How does a small protein hold on to a surface that is greasy in one place and charged in the next? That is the problem posed by the C-terminal domain of mouse glutathione S-transferase theta-1. The target site is built mostly from helices. Leucines, phenylalanines, a tryptophan and a methionine offer nonpolar area, while arginines, histidines and a few acidic residues interrupt it. A binder must cover the first kind without stranding the second.

The binder is a 90-residue helical minibinder. The structures and binding verdicts below all come from computation, and none has been tested by experiment.

Target sequence: DLQARARVDEYLAWQHTGLRRSCLRALWHKVMFPVFLGEQIPPETLAATLAELDVNLQVLEDKFLQDKDFLVGPHISLADLVAITELMHPVGGGCPVFEGHPRLAAWYQRVEAAVGKDLFREAHEVILKVKDCPP
Starting binder sequence: SKILRIYEILQNEDLDDEQVEEIIDIARDLYKKDNSEKIKLFVLFVLGYILQYTDDPELIDRIFDFAKKVGSSAYSSEVRFIYSIKRQHQ

Predicted structure:
Amino acid sequence: DLQARARVDEYLAWQHTGLRRSCLRALWHKVMFPVFLGEQIPPETLAATLAELDVNLQVLEDKFLQDKDFLVGPHISLADLVAITELMHPVGGGCPVFEGHPRLAAWYQRVEAAVGKDLFREAHEVILKVKDCPP
Amino acid sequence: SKILRIYEILQNEDLDDEQVEEIIDIARDLYKKDNSEKIKLFVLFVLGYILQYTDDPELIDRIFDFAKKVGSSAYSSEVRFIYSIKRQHQ
Repeated sequence: DLQARARVDEYLAWQHTGLRRSCLRALWHKVMFPVFLGEQIPPETLAATLAELDVNLQVLEDKFLQDKDFLVGPHISLADLVAITELMHPVGGGCPVFEGHPRLAAWYQRVEAAVGKDLFREAHEVILKVKDCPP
Repeated sequence: SKILRIYEILQNEDLDDEQVEEIIDIARDLYKKDNSEKIKLFVLFVLGYILQYTDDPELIDRIFDFAKKVGSSAYSSEVRFIYSIKRQHQ
């Protein structure tokens, strides 16, 4: 479907410059710096990082997801798989990704169900274990 | 530190194959010096993450081979999941 492919491409172009980096930065500030470098990111820096992530999550929810079951329509597509891979970082790291974003929370569960609970858990296990490592 | 160098590289909008290779080399050096569970998890995260940036079959093979050496469960799960997503995009 050419329209569906075009909408997937639109999402991929958008997420590349903002969502990916903000998800990565959130994971690193919240988890990776304390766990691997013994460093606590200053509270104001962490707050700014989470605020930047929240801006991107709001766009994801309002512009792409809207009232749909999946990002480009009623069926799971590459856009959802890429998005869930990026969001699993701050989610697994314990960031408040879904606070204020109830449609994203529901969507996250729908993608988990669509990919299969065992496969989803296996794919995200590394991040969940890193969060539990002592500094 | 070498962990900070990886983070600096990952903050780029995109990575070329030289940057991907540098990350692989740093990760290998970290693992060679310390094979604790903590470092294994870090290495597996990084290897899975950089798969999205390269189509070079040699680098992809190196990533999979290294991930398999580091941890059997993570080789079968995170790296495979990211790779399958990348393949579907093509």

Three binder helices meet the target. In the starting model, helix 1 lays Ile3, Leu4 and Tyr7 against the target's Trp28, Phe33, Phe36 and Leu37. Helix 3 sets Phe45 among the target's Leu27, Met32 and His89, and helix 5 runs past the target's Leu81, Thr85 and Ala123. Each trial changes the parent, meaning the best design so far, and a substitution is carried forward only if the prediction improves.

Q: Residue 78 lies on helix 5, facing the target. What happens with tyrosine in place of Glu78?

A: The substitution is predicted to be helpful, and it joins the parent. Glu78 rests against the target's Ala123 and Val126. Tyr78 keeps Ala123, adds Thr85, Met88 and Leu119, and hydrogen-bonds to Thr85. A likely reason is that a large aromatic side chain suits this mostly nonpolar patch better than a charged one.

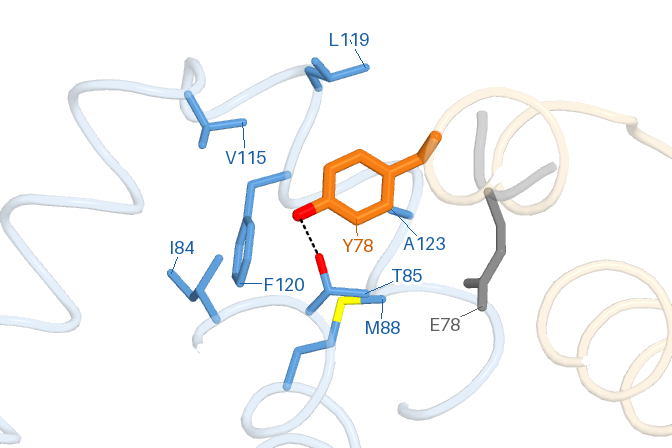
Tyrosine (orange) in place of Glu78 (gray), with the target's Thr85, Met88, Leu119 and Ala123 among the residues in blue. The close-ups each come from a single predicted structure, whose polar contacts are dashed; only those that persist from model to model count as bonds in the text.

Q: Gln11 sits on helix 1, near two target arginines. What does threonine in its place do?

A: It is predicted to be harmless, with no real change, so the parent stays as it is. The backbone of residue 11 hydrogen-bonds to the target's Arg21 before and after. Only the glutamine side chain's hydrogen bond to Arg25 disappears, and the design seems able to spare it.

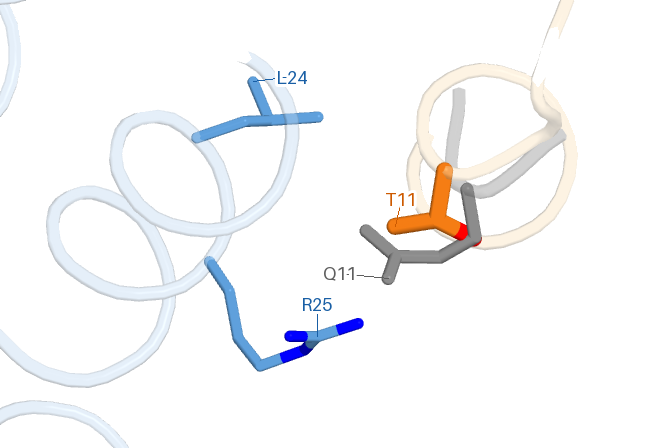
Threonine in place of Gln11, shown with the target's Leu24 and Arg25.

Q: The same position can be trimmed further. What about alanine in place of Gln11?

A: This one is a predicted loss, and the parent is kept. Alanine retains the backbone hydrogen bond to Arg21 and loses the one to Arg25, exactly as threonine does, so the contacts at residue 11 do not explain the different result. Farther away, the binder's Tyr75 loses its hydrogen bond to the target's His89 and its contacts with Ala123 and Val126, which may contribute.

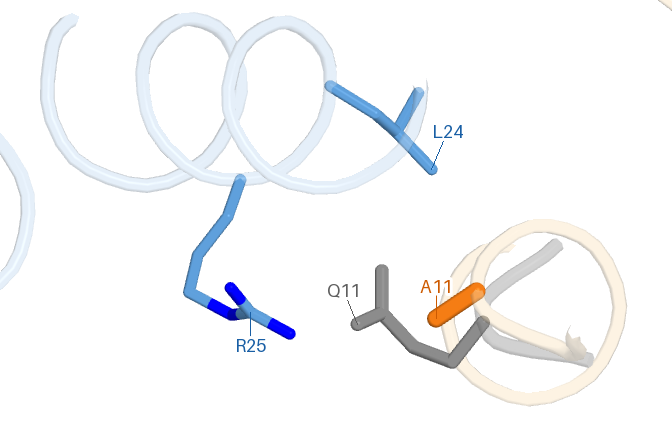
Alanine in place of Gln11, shown with the target's Leu24 and Arg25.

Q: Two aromatics change together: leucine in place of Tyr7 on helix 1, and serine in place of Phe45 on helix 3. What is the result?

A: The pair is predicted to be very harmful, and the parent stands. Leu7 still meets the target's Trp28 and Phe33 and adds Leu37. Phe45 had lain against Leu27, Met32 and His89, whereas Ser45 has only faint contact there. A small polar side chain probably fills this nonpolar site poorly, but the trial cannot divide the blame between the two substitutions.

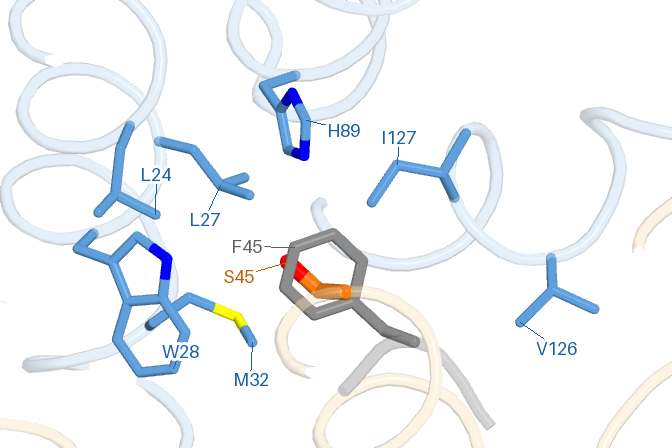
Serine in place of Phe45, shown with the target's Leu27, Trp28, Met32 and His89, among others.

Q: Now glutamine replaces Glu13, in the loop after helix 1, and histidine replaces Tyr78. Does the parent improve?

A: No, a loss is predicted and neither substitution is kept. Gln13 gives up contacts with the target's His16 and Thr17, and its backbone hydrogen bond moves from Arg20 to His16. His78 touches only Val126, having lost the tyrosine's hydrogen bond to Thr85 and its contacts with Thr85, Met88, Leu119 and Ala123. The smaller, more polar ring may cover this patch less well, though the two effects are not separated.

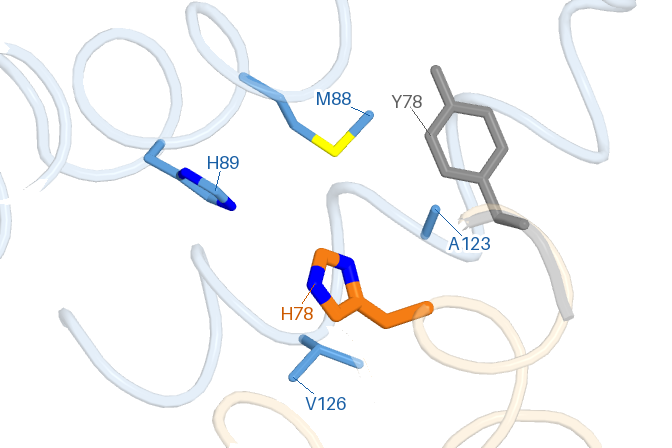
Histidine in place of Tyr78, shown with the target's Met88, His89, Ala123 and Val126.

Q: What if proline replaces Ser1, at the very start of the chain, while leucine replaces Phe42 on helix 3?

A: Together they are predicted to be harmful, and the parent is unchanged. Ser1 makes only slight contact with the target's Leu37, and Pro1 makes none that lasts. Phe42 spans Trp28 and Phe36, while Leu42 reaches only Phe36. Losing the aromatic ring beside Trp28 is a plausible cause, but it is not isolated from the change at residue 1.

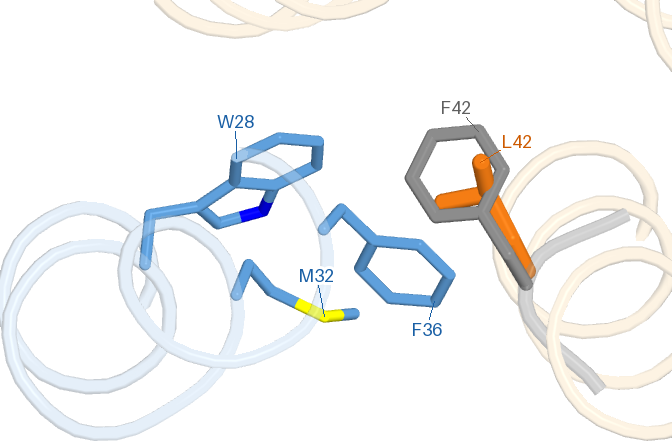
Leucine in place of Phe42, shown with the target's Trp28, Met32 and Phe36.

Q: Tyrosine in place of Gln52, on helix 3, arrives with asparagine in place of Tyr78. Which way does the prediction move?

A: It moves down: a predicted loss, so both are dropped. Gln52 has only light contact with the target's Arg20 and Glu86, and Tyr52 turns to Thr85 instead. Asn78 keeps no more than a faint touch on Ala123. A short polar side chain probably leaves the nonpolar patch uncovered, although the new tyrosine may share responsibility.

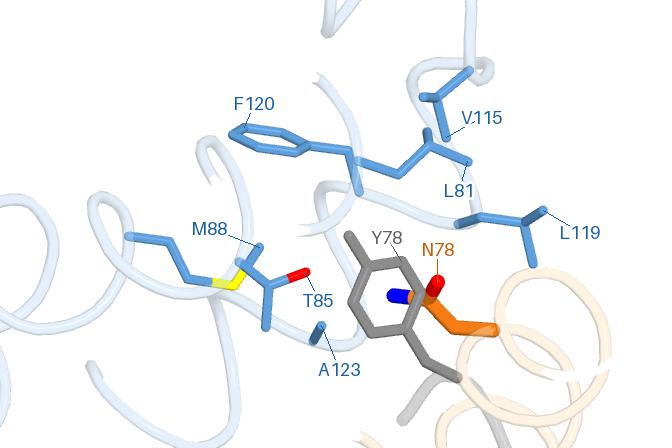
Asparagine in place of Tyr78, shown with the target's Thr85, Met88, Leu119 and Ala123, among others.

Q: Tyr53, on helix 3, lies beside a target arginine. Does it matter if phenylalanine takes its place?

A: Apparently not, since the substitution is predicted to be harmless and the parent is retained. Tyr53 both hydrogen-bonds to the target's Arg20 and rests against it, and Phe53 keeps only the second contact. The ring may be enough here, perhaps helped by a new hydrogen bond between the binder's Gln52 and the target's Glu86.

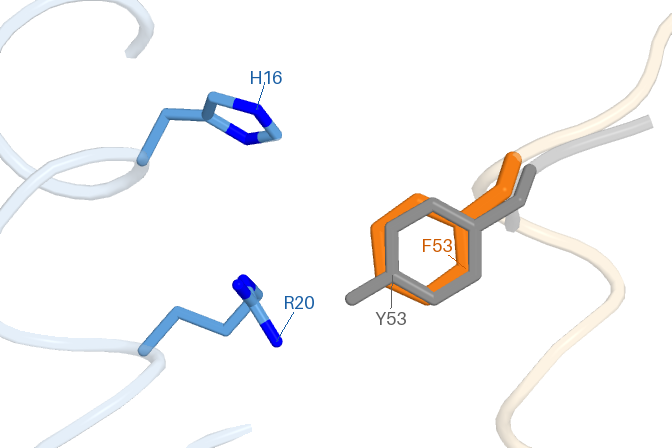
Phenylalanine in place of Tyr53, shown with the target's His16 and Arg20.

Q: Aspartate in place of Glu13 keeps the negative charge on a shorter side chain. Is that a gain?

A: Neither gain nor loss is predicted, and Glu13 stays. Asp13 forms a salt bridge with the target's Arg21 and still touches Thr17. In exchange, contact with His16 is lost, and the backbone hydrogen bond shifts from Arg20 to His16. The new charge pairing may simply offset what is given up.

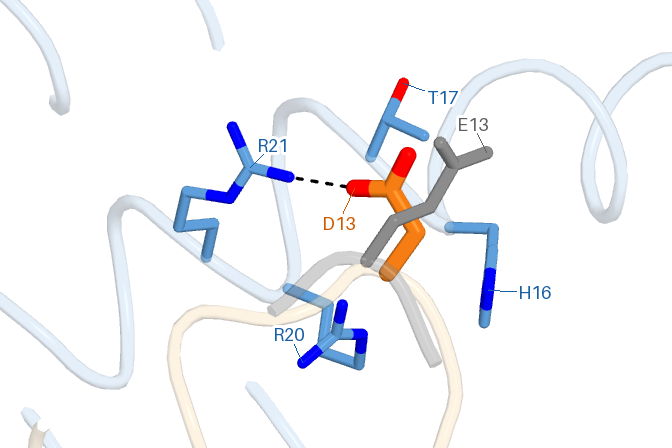
Aspartate in place of Glu13, shown with the target's His16, Thr17, Arg20 and Arg21.

Q: Two more substitutions come as a pair: alanine in place of Leu44 on helix 3, and phenylalanine in place of Tyr78 on helix 5. How do they fare?

A: A gain is predicted, and both enter the parent. Residue 44 has only slight contact with the target's Val126 before and after. Phe78 loses the hydrogen bond to Thr85 and the contact with Leu119, but keeps Thr85, Met88 and Ala123 and adds Val115 and Phe120. A fully nonpolar ring plausibly suits these neighbors, yet neither substitution has been tested alone, so the credit stays shared.

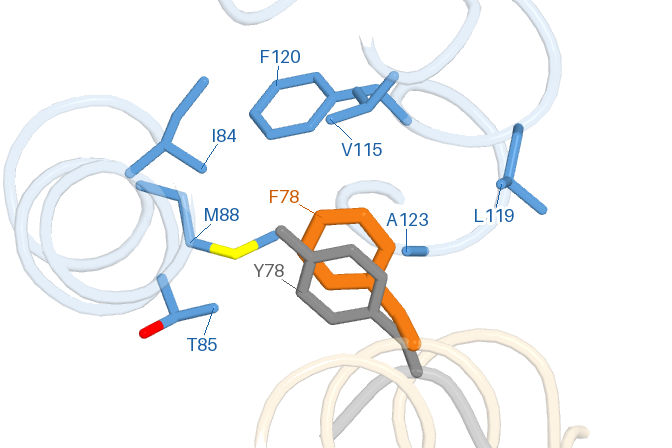
Phenylalanine in place of Tyr78, shown with the target's Thr85, Met88, Val115, Phe120 and Ala123, among others.

Q: Would larger aromatics help, with tryptophan in place of Tyr7 and tyrosine in place of Glu13?

A: The pair is predicted to be harmless but no better, so the parent holds. Trp7 keeps the target's Trp28 and Phe33 and adds Leu24 and Arg25. Tyr13 gains a hydrogen bond to Arg21 and contacts with Arg21 and Thr17, while its backbone loses the hydrogen bond to Arg20. Elsewhere, the binder's Ile39 leaves Phe36, and its Lys86 comes near the like-charged Arg20. These costs may cancel the added contacts.

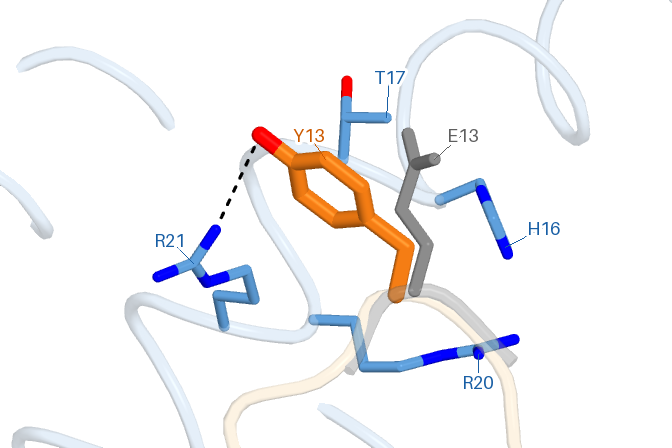
Tyrosine in place of Glu13, shown with the target's His16, Thr17, Arg20 and Arg21.

Q: On helix 3, valine replaces Leu41 and leucine replaces Gln52. What follows?

A: A predicted loss follows, and the parent is kept. Val41 stays with the target's Lys129 and Val130 but exchanges Val126 for Cys133. Leu52 touches Thr85 and cannot make the glutamine's hydrogen bond to Arg20. Giving up a polar partner for an arginine is a reasonable suspect, but the shorter side chain at residue 41 could matter too.

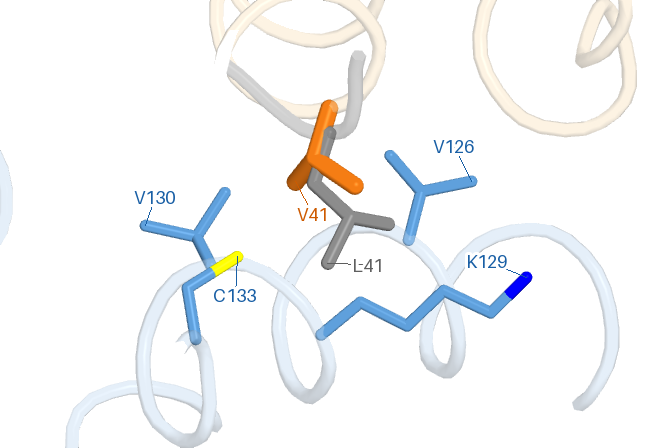
Valine in place of Leu41, shown with the target's Val126, Lys129, Val130 and Cys133.

Q: Suppose two aromatics become branched aliphatics, with isoleucine in place of Tyr7 and valine in place of Phe78. Can the interface adapt?

A: It does so badly: the pair is predicted to be very harmful, and the parent remains. Ile7 keeps the target's Trp28, trades Phe33 for Leu37, and Val78 ends with no lasting contact at all. The whole binder shifts in the model, and Ile3 and Leu4 lose contacts with Trp28, Phe36 and Phe33. Valine is probably too small to replace the ring at 78, though the share due to residue 7 is unknown.

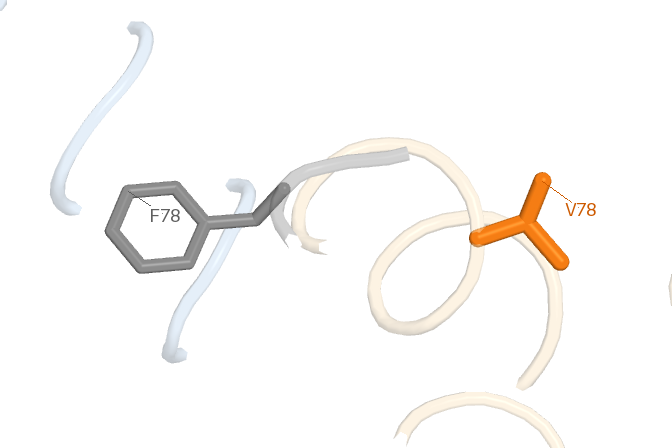
Valine in place of Phe78, with no target residue close enough to be drawn.

Q: Threonine now replaces both Leu10 on helix 1 and Phe42 on helix 3. What is the prediction?

A: The double substitution is predicted to be harmful, so it is set aside. Thr10 barely reaches the target's Leu24, which Leu10 covers properly. Phe42 lies against Trp28, Met32 and Phe36, and Thr42 keeps only Met32. Smaller, more polar side chains probably cover this nonpolar ground less well, but the two positions cannot be judged apart.

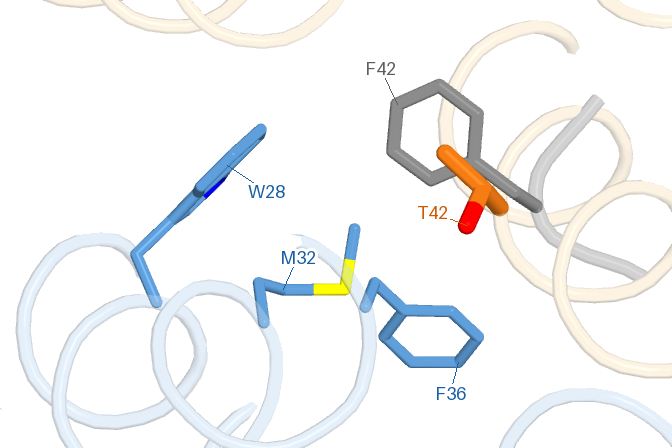
Threonine in place of Phe42, shown with the target's Trp28, Met32 and Phe36.

Q: Tyr49, also on helix 3, is changed on its own. What does threonine do there?

A: A loss is predicted, and Tyr49 is kept. The tyrosine touches the target's Leu24 and His89, while Thr49 has only a trace of contact with Leu24. The binder's Gln52 also loses its hydrogen bond to Arg20. The likeliest reason is lost aromatic bulk, and here no second substitution clouds the picture.

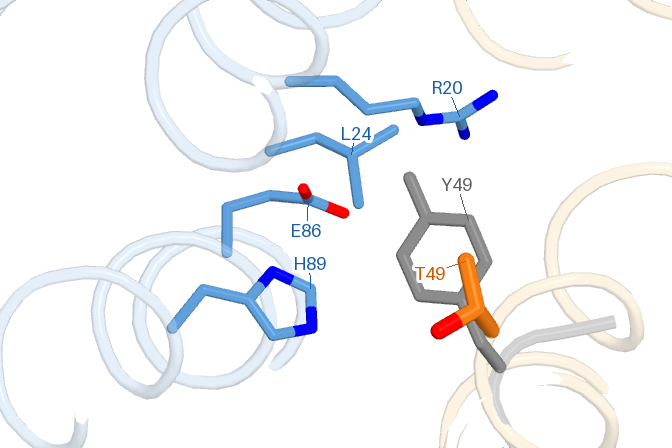
Threonine in place of Tyr49, shown with the target's Arg20, Leu24, Glu86 and His89.

Q: Helix 5 takes two substitutions: leucine in place of Tyr75, and methionine in place of the binder's His89, near the chain's end. Are they tolerated?

A: They are not, for the pair is predicted to be very harmful and the parent stands. Tyr75 touches the target's Met88, Ala123 and Val126 and hydrogen-bonds to the target's His89, and Leu75 keeps none of this. The binder's His89 hydrogen-bonds to Asp9, bonds to Arg5 through its backbone, and touches Arg5, Val8 and Leu78. Met89 retains only Leu78. Methionine cannot replace the polar contacts, but the trial does not show which loss costs more.

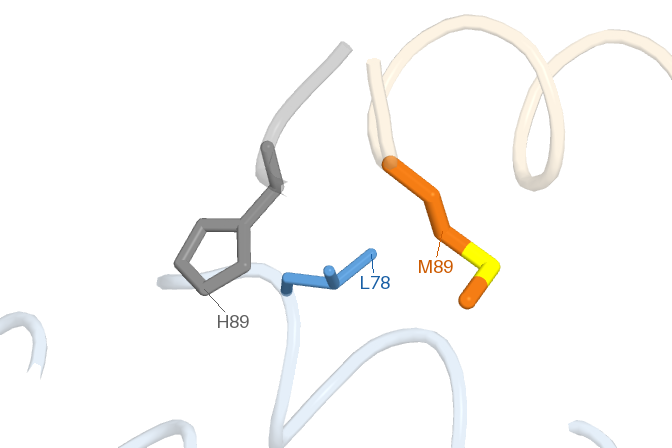
Methionine in place of the binder's His89, shown with the target's Leu78.

Q: Back at the end of helix 1, tyrosine replaces Gln11 and aspartate replaces Glu13. Do they add up to something?

A: Nothing measurable in the prediction: the pair is harmless, and the parent is unchanged. Tyr11 keeps the backbone hydrogen bond to the target's Arg21, adds one to Arg25, and touches both arginines and Leu24. Asp13 again forms a salt bridge with Arg21. Meanwhile the binder's Leu4, Leu10 and Lys38 lose contacts with Leu37, Leu24 and Val35, which may balance the gains.

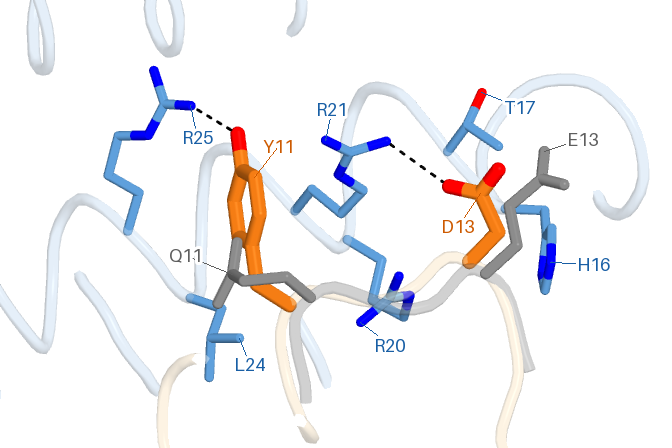
Tyrosine in place of Gln11 and aspartate in place of Glu13, shown with the target's Thr17, Arg21, Leu24 and Arg25, among others.

Q: Lys86 is on helix 5, beside two target leucines. What does serine in its place do?

A: It is predicted to be harmful, and Lys86 stays. The lysine rests against the target's Leu12 and Leu78, and Ser86 keeps only Leu78. The binder's Phe78 and Ile82 also lose contacts with Phe120 and Thr85. A shorter side chain simply covers less, which probably explains at least part of the loss.

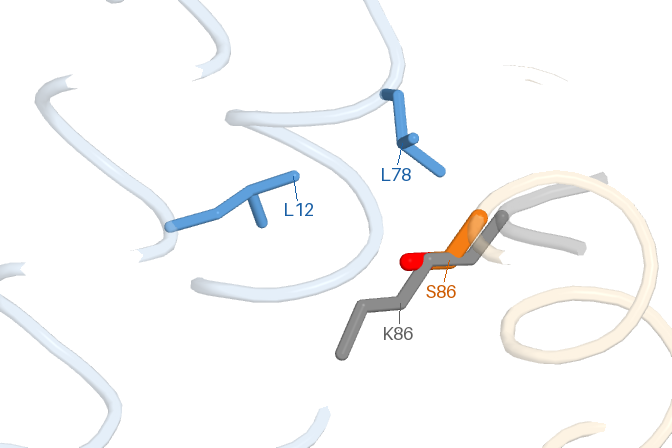
Serine in place of Lys86, shown with the target's Leu12 and Leu78.

Q: Proline replaces Glu13 in the loop, and lysine replaces Gln52 on helix 3. Does the new positive charge pay off?

A: No, the prediction is a loss, and the parent is kept. Pro13 retains the backbone hydrogen bonds to the target's His16 and Arg20 but loses side-chain contact with His16. Lys52 gains a salt bridge with Glu86 and a hydrogen bond to Thr85, at the price of Gln52's hydrogen bond to Arg20. Tyr53 loses its own hydrogen bond to Arg20 as well. Perhaps the new pairing does not repay what is lost around that arginine, but proline's part is unresolved.

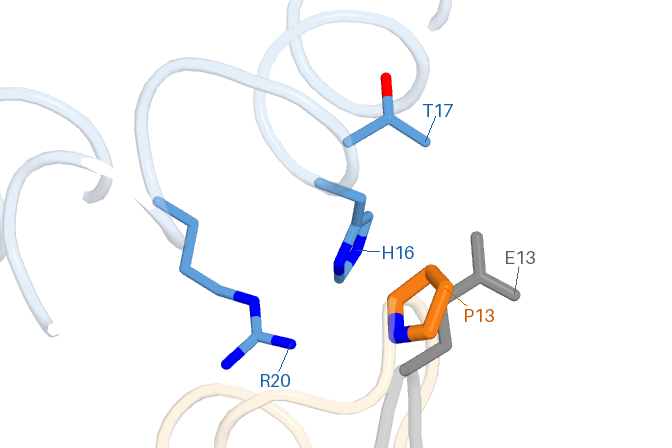
Proline in place of Glu13, shown with the target's His16, Thr17 and Arg20.

The overall best is therefore the parent carrying Ala44 and Phe78, predicted to be far better than the starting design.

Best binder sequence: SKILRIYEILQNEDLDDEQVEEIIDIARDLYKKDNSEKIKLFVAFVLGYILQYTDDPELIDRIFDFAKKVGSSAYSSFVRFIYSIKRQHQ

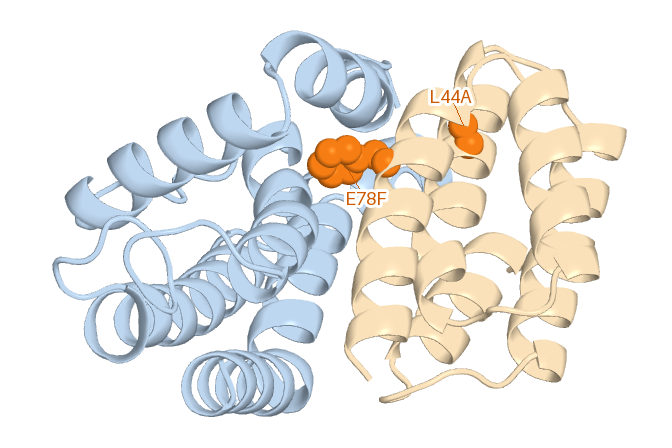
The whole complex, with the target in pale blue, the binder in pale orange, and the side chains that differ from the start as orange spheres.

Q: What does this target want from a binder?

A: Above all, the predictions favor an aromatic side chain at position 78, among the target's Thr85, Met88, Val115, Phe120 and Ala123. Tyrosine beats glutamate there on its own. Phenylalanine appears better still, though it came with Ala44. Histidine, asparagine and valine all sit in losing pairs, so small or more polar side chains are best avoided.

Large nonpolar or aromatic side chains also look right at 42 and 45, against the target's Trp28, Met32 and Phe36 and its Leu27 and His89. At 7, tyrosine and tryptophan both seem acceptable beside Trp28 and Phe33, while leucine and isoleucine appear only in badly losing pairs. Evidence at these three positions is always shared with another substitution. Tyr49 is clearer, since threonine alone is a predicted loss.

Polar reach matters at the edges. Lys86 is favored over serine for its length. Tyr75 and the binder's His89 together seem worth keeping, for contacts that include the target's His89 and Asp9. Gln52, facing Arg20, has no better replacement so far, but every alternative was tested in a pair.

Positions 11, 13 and 53 are more forgiving. Threonine at 11, aspartate at 13 and phenylalanine at 53 change little, though alanine at 11 is a predicted loss that its own contacts do not explain. The predictions favor covering the nonpolar patches with well-sized side chains first, and they warn against counting a new salt bridge or hydrogen bond as a gain by itself.